# Mutating a minibinder against a DUF3256 family protein

The target was a DUF3256 family protein from Bacteroidales.

Target sequence: MKSNKITHTIAFFIIGLFTFVSSQAQEAKTLFINVPDSLCPLLTKVNREDCIDFLSSKMKAQVENRFGQKSEMTDLSKDYIRMQMTPETTWQMKVLALNDTTNVICTVATACAPACDSSIRFYTTDWKPLTADSFITLPVMNDFLLTPDSTAIYEFDEASRSADILLMKVDMNKENTELAVTLSTPDYMSKETAEKLKPFLRRPIVYQWKNGAFTK

Starting binder sequence: MSVEFLMKVLEEKPNPKTFIKAFLIVIIQGKETAEEFFEKLREKFGEEFKEEIDELEKSMKEFFS

Modelled complex:
Amino acid sequence: MKSNKITHTIAFFIIGLFTFVSSQAQEAKTLFINVPDSLCPLLTKVNREDCIDFLSSKMKAQVENRFGQKSEMTDLSKDYIRMQMTPETTWQMKVLALNDTTNVICTVATACAPACDSSIRFYTTDWKPLTADSFITLPVMNDFLLTPDSTAIYEFDEASRSADILLMKVDMNKENTELAVTLSTPDYMSKETAEKLKPFLRRPIVYQWKNGAFTK
Amino acid sequence: MSVEFLMKVLEEKPNPKTFIKAFLIVIIQGKETAEEFFEKLREKFGEEFKEEIDELEKSMKEFFS
């Protein structure tokens, strides 16, 4: 009887300690500091630590990156980071629950030149790449277009002919699990052609994270 | 952002500042993308902008070494 009470007390202590350590290790700040250099090539580990320290102290989190330019962390929460990497590029990460015990990392890298285009990627919490198709079905061009009836079909065909490359800006919400995809292709087109396409454009497509995937 | 789209942008107004901006975009995407970019950049602009491209490629190789 005495040995059983001691065994149960030790087991409760070990379980509680393990749970606490795992929870802290999966915060966005900890995962970001430990991102492999190959996946975040512009920022040293010291750069990443300094950004976290500055924002945690409510200071401007600006650092000099490996190219001698300014990079800035603009948002930091328990599950979200936003970086201005260069004047033309941003980077976002979100920590998302795959199930009750496992998280995944979603990253979004956006470049604007000046039209924006984003790359979305998924990783384990030790930064091993996962196949994005398991987590999201991204839109195609037609998902952004309102095909009109026969009275405007020639106008639509003329305007959409210049929309010959799919550019999409992906934004993750800092406060919830929303992911919004906006068609950027009009920003690449001439002002005249973009205005002709405008009546046929849908609103941004919004996903929610549910059951381990982004769904519409 | 694809290398093909970046090349289309560069062909409209080629100059050293836009090459630097495109370089920074591709380096973030990794070594293979950066190498593809320099292959295409040299093919299109290698004679006119040789020194500028050589300098950027040297920086890319040092960055990934």

None of these binders was made or assayed, and all structures and binding effects are predictions.

## Mutant 1

With I to W at binder position 27, predicted binding went down. I27, on helix 2, had only grazed target P41 and L42, and the mutant could not be placed on the target with confidence. The indole may have been too bulky there, though no reliable contacts were available to check this. The starting design remained the baseline.

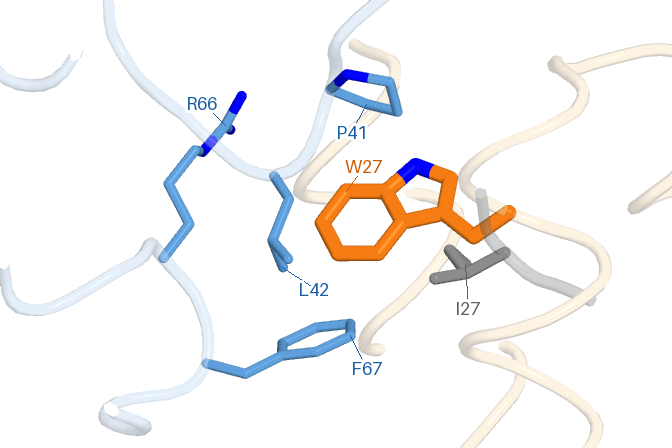
I to W at position 27, with the old side chain in gray, the new one in orange, and target P41, L42, R66 and F67 in blue. Here and below, any dashes link polar atoms that lie close in one sampled model; a bond that most other predictions lack is treated as absent in the text.

## Mutant 2

V to I at position 9 and L to Y at position 24 likely left complex formation unaffected in the model. On helix 1, I9 brushed target A113 just as valine had. On helix 2, Y24 kept the leucine's contact with target F67 but lost T86. The extra bulk brought no evident benefit, and neither mutation was kept.

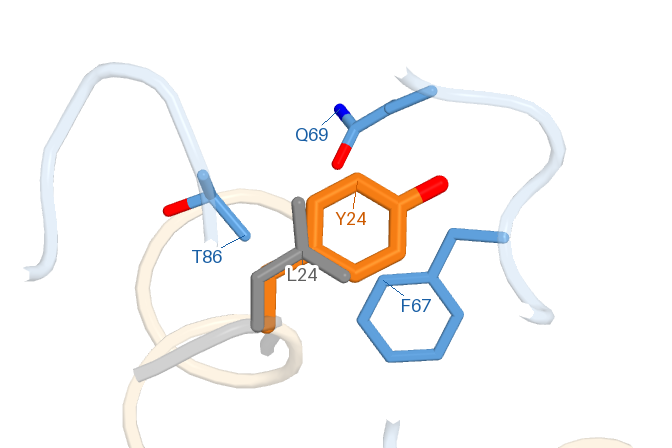
L to Y at position 24, beside target F67, Q69 and T86.

## Mutant 3

F to M at position 5 and L to N at position 24 appeared to have no effect on predicted binding. M5 lay against target I165, L167 and Y188, as the phenylalanine had. N24 left target F67, stayed on T86 and hydrogen-bonded to E88, so a polar contact may have compensated for a hydrophobic one. The baseline stood.

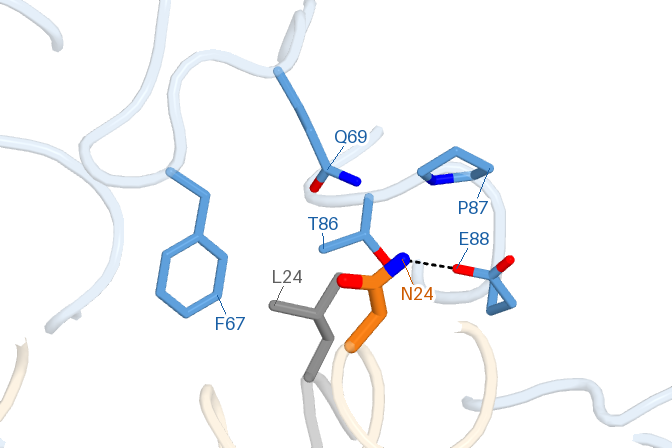
L to N at position 24, with target F67, T86 and E88.

## Mutant 4

For L to A at position 24 with F to D at position 63, computed binding dropped. L24 had rested on target F67 and T86, and F63, on helix 3, on target P41, L42 and R66. The mutant had no dependable bound structure. Removing two hydrophobic side chains and putting a charge near a largely apolar patch was a plausible cause, but the mutations could not be judged separately. Both were discarded.

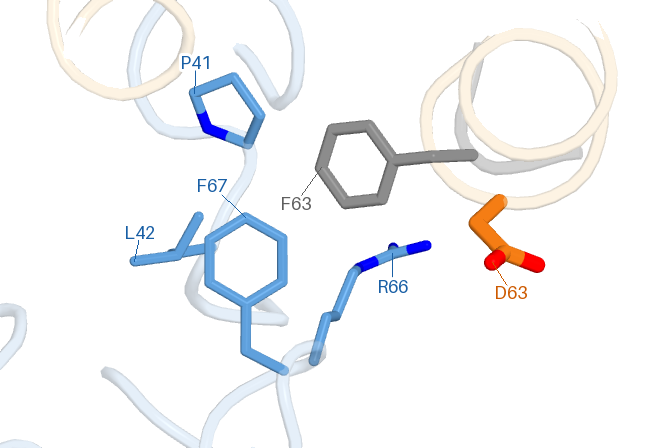
F to D at position 63, near target P41, L42, R66 and F67.

## Mutant 5

S to A at position 2 was predicted to leave complex formation much as it was. In the binder's N-terminal loop, serine and alanine alike scarcely reached target D117, suggesting that the hydroxyl had contributed little. The baseline kept its serine.

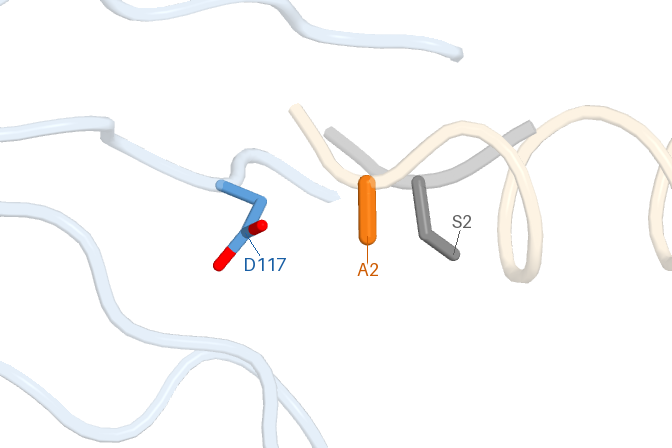
S to A at position 2, next to target D117.

## Mutant 6

I to L at position 25 seemed to make no difference to modelled binding. L25 retained the contact with target A111 and added E88. Elsewhere, the binder's first two residues gained backbone hydrogen bonds to target D117, while binder K21 lost its salt bridge to target E88. Gains and losses may have cancelled, and the mutation was not kept.

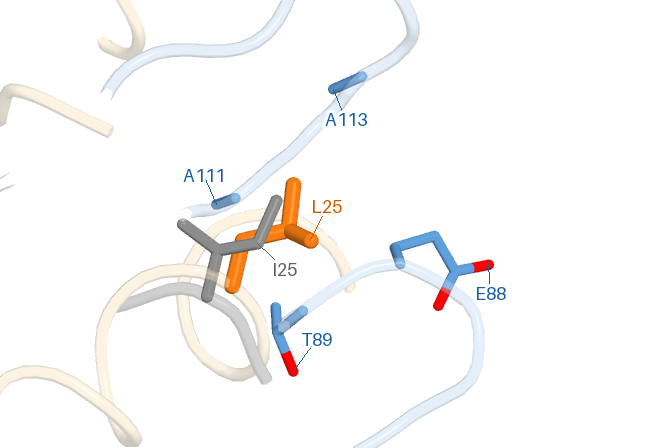
I to L at position 25, among target E88, T89, A111 and A113.

## Mutant 7

With S to K at position 2, predicted binding went up by a large margin. Where serine had hardly met target D117, K2 formed both a salt bridge and a backbone hydrogen bond with it, and also hydrogen-bonded to the backbone of target L166. Since alanine had changed nothing, lysine's reach and positive charge probably made the difference. Farther off, binder I28 settled against target L42 and M85, and binder Q29 gained a hydrogen bond to target S119. This mutant became the baseline.

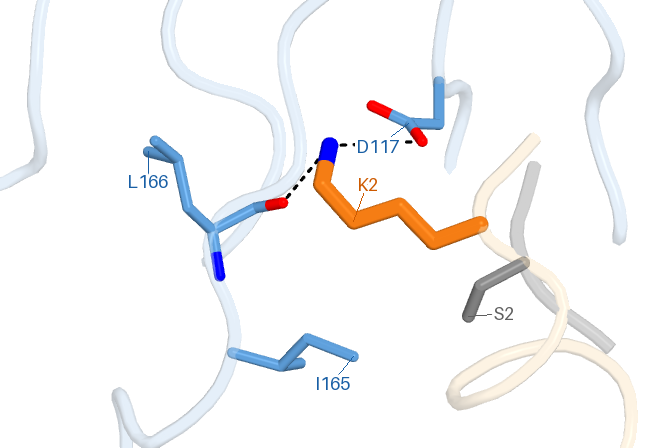
S to K at position 2, with target D117, I165 and L166.

## Mutant 8

E to K at position 4 likely neither favored nor disfavored the modelled complex. E4 had leaned on target I165, whereas K4 made no persistent contact. That both the lost contact and the reversed charge were tolerated suggested a peripheral position. The baseline was unchanged.

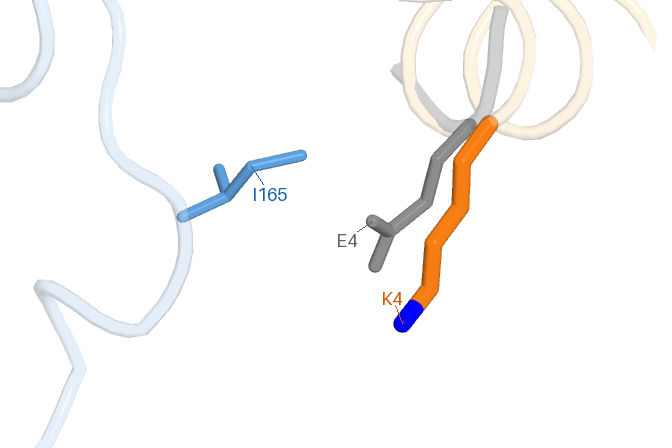
E to K at position 4, near target I165.

## Mutant 9

F to I at position 64 appeared to impair predicted binding. The ring of F64, on helix 3, had covered target S38 and P41, but I64 found no lasting partner. The salt bridge from binder K21 to target E88 also disappeared. Isoleucine is hydrophobic too, so the ring's reach or shape seemed to matter. F64 stayed.

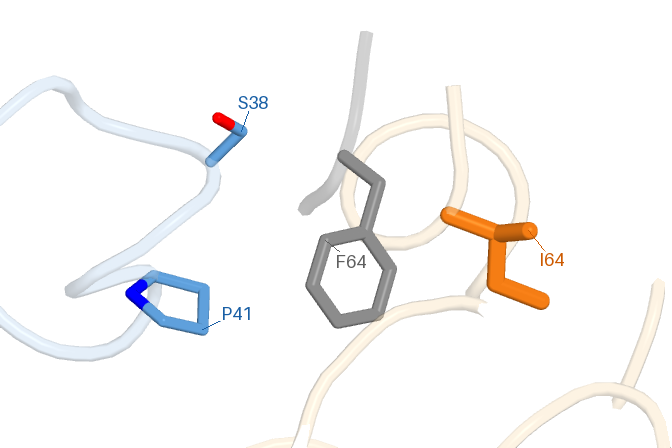
F to I at position 64, beside target S38 and P41.

## Mutant 10

For E to A at position 4 with F to Y at position 5, computed binding stayed put. Y5 kept the phenylalanine's contacts with target A115, I165, L167 and Y188, added A113, and hydrogen-bonded to the backbone of A113 and A115. A4 kept only a trace of the glutamate's contact with target I165. That loss might have offset the new bonds, although losing the same contact in mutant 8 had been harmless. The pair was not adopted.

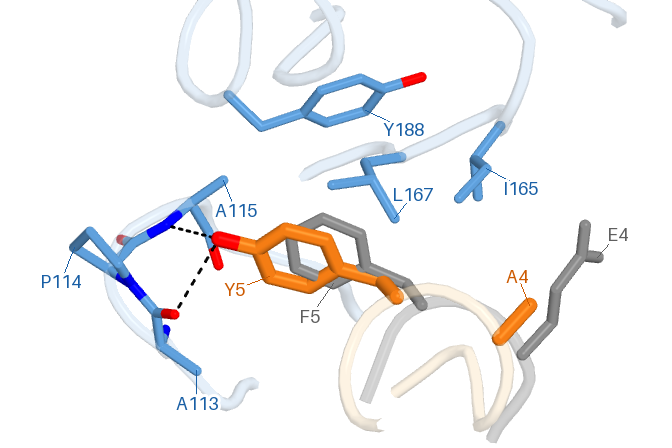
F to Y at position 5 and E to A at position 4, with target A113, A115, I165, L167 and Y188.

## Mutant 11

F to S at position 64 was predicted to disfavor complex formation strongly. Like isoleucine, serine lost target S38 and P41, and this time binder F63 also came away from P41. A new hydrogen bond from binder T33 to target R121 did not make up for it. The order of F, then I, then S suggested that both size and hydrophobicity counted here. The baseline held.

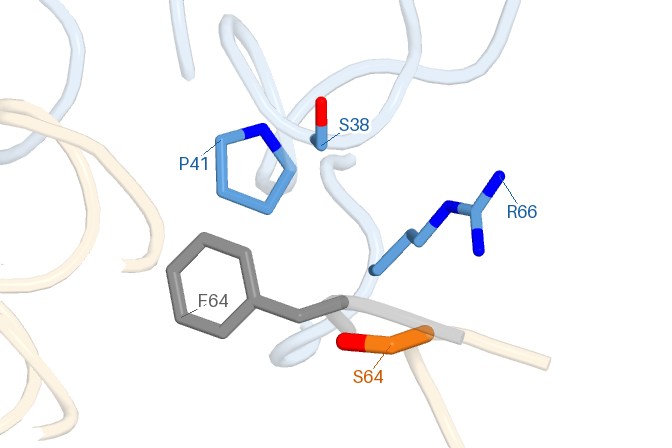
F to S at position 64, near target S38, P41 and R66.

## Mutant 12

F to Y at position 5 and F to I at position 63 appeared to improve modelled binding. Y5 again added hydrogen bonds to the backbone of target A113 and A115 while preserving the ring's hydrophobic contacts. F63 had touched target P41, L42, R66 and F67, of which I63 kept only F67, and binder I27 now reached that residue too.

Neither mutation was tried alone, and Y5 had brought no net gain in mutant 10, so the credit belonged to the pair. The contacts did not explain why a smaller residue at 63 should help. Both mutations joined K2 in the baseline.

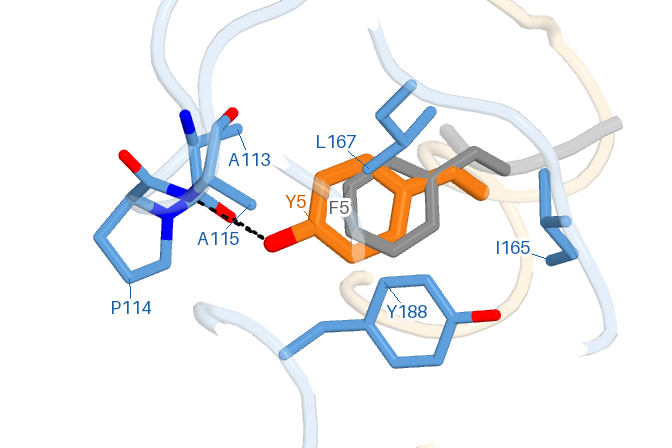
F to Y at position 5, among target A113, A115, I165, L167 and Y188.

## Mutant 13

With I to Q at position 28, predicted binding rose. Q28 sat against target L42, M85 and T89, as isoleucine had, and added a hydrogen bond to T89. Glutamine probably suited this mixed surface because its methylenes could meet the apolar side chains while its amide paired with the threonine. The mutation was carried into the baseline.

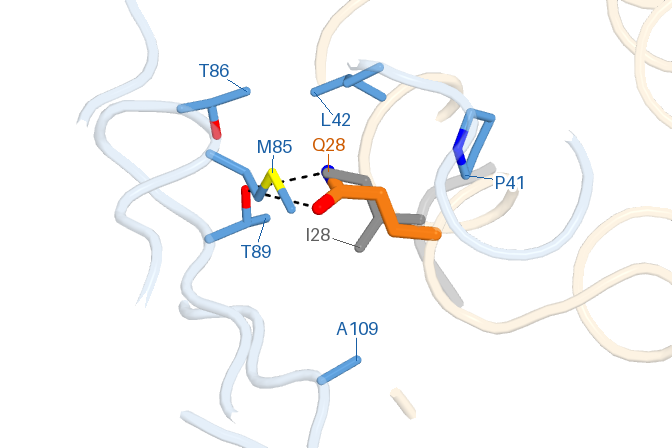
I to Q at position 28, with target L42, M85 and T89.

## Mutant 14

Y to V at position 5 and E to W at position 32 likely disfavored complex formation, according to the prediction. V5 still touched target L167 and Y188 but lost A113, A115 and I165, along with the tyrosine's hydrogen bonds. Binder K2 lost its backbone hydrogen bond to target D117, and binder K8 its salt bridge to target D164. Neither residue at 32 engaged the target consistently, which pointed to the valine without isolating it. Both mutations were dropped.

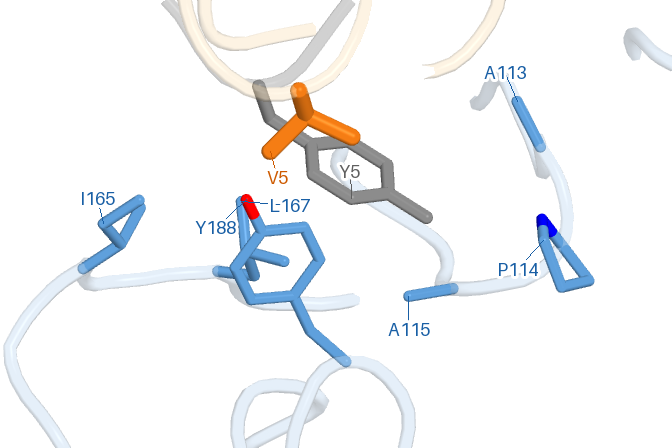
Y to V at position 5, beside target A113, A115, I165, L167 and Y188.

## Mutant 15

M to V at position 1 and I to L at position 25 appeared to weaken computed binding. V1 preserved the methionine's contacts with target A111, D117 and S119, and L25 kept target A111 while adding T89, so the local contacts offered no explanation. Nearby, however, binder K2 slipped off target I165 and L167, and binder Y5 off target I165. L25 alone had been neutral in the starting design, so the branched valine may have disturbed the binder's N-terminus. The baseline was retained.

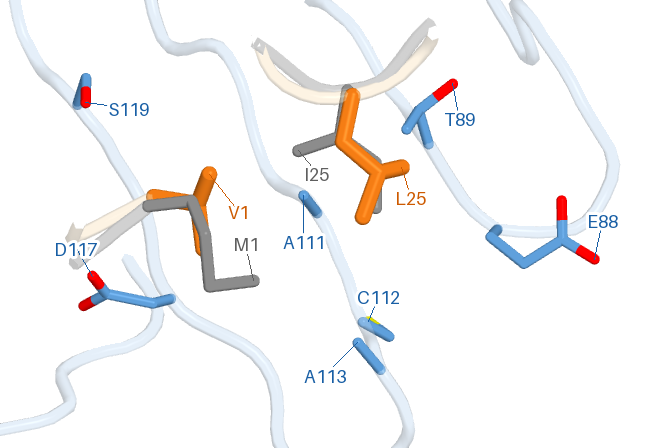
M to V at position 1 and I to L at position 25, with target T89, A111, D117 and S119.

## Mutant 16

For L to V at position 24 with I to M at position 27, predicted binding fell. V24 stayed on target F67, as leucine had. I27 had by now nestled against target P41, L42 and F67, whereas M27 only skimmed P41 and F67, and binder Q28 lost target L42. A poorer fit at 27 would agree with mutant 1, though the valine could also have contributed. Neither mutation was kept.

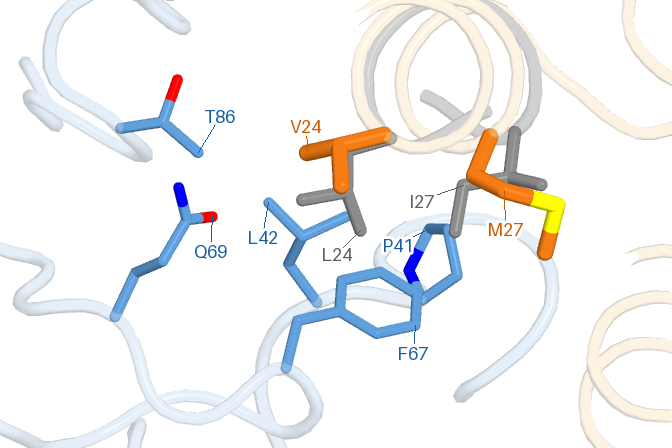
L to V at position 24 and I to M at position 27, near target P41, L42, F67 and T86.

## The best design and what the target wanted

Mutant 13 ranked highest, with predicted binding far better than the start and a confidently modelled interface. It carried S to K at position 2, F to Y at position 5, I to Q at position 28 and F to I at position 63.

Final binder sequence: MKVEYLMKVLEEKPNPKTFIKAFLIVIQQGKETAEEFFEKLREKFGEEFKEEIDELEKSMKEIFS

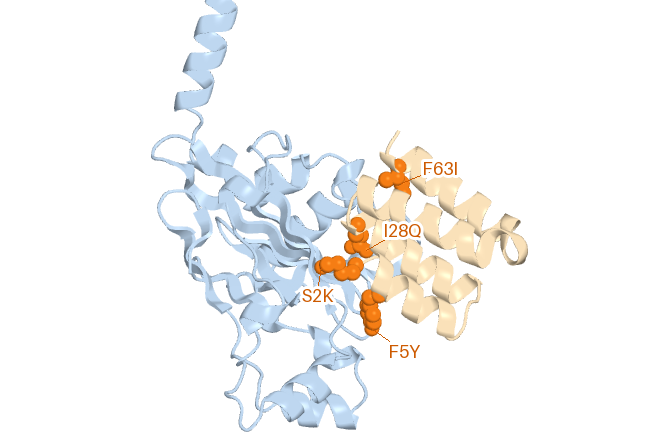
The whole final complex, with the target in pale blue, the binder in pale orange and the side chains that differ from the start as orange spheres.

At the binder's N-terminal end, the predictions most clearly favored a long, positive side chain at position 2, paired with target D117 and the backbone of L166. Position 5 suited a large, mostly hydrophobic residue over target I165, L167 and Y188. Tyrosine added backbone hydrogen bonds there, but a gain emerged only alongside isoleucine at 63.

On helices 2 and 3, the predictions favored isoleucine at 27 against target P41, L42 and F67, glutamine at 28 to combine packing with a hydrogen bond to target T89, and an aromatic ring at 64 beside target S38. Binder positions 4, 9, 24 and 25 tolerated some variation.

The predictions argued against smaller or polar residues at 64 and tryptophan at 27. Less certainly, because each came with a second mutation, they also disfavored valine at 1 or 5, methionine at 27, and aspartate at 63 combined with alanine at 24.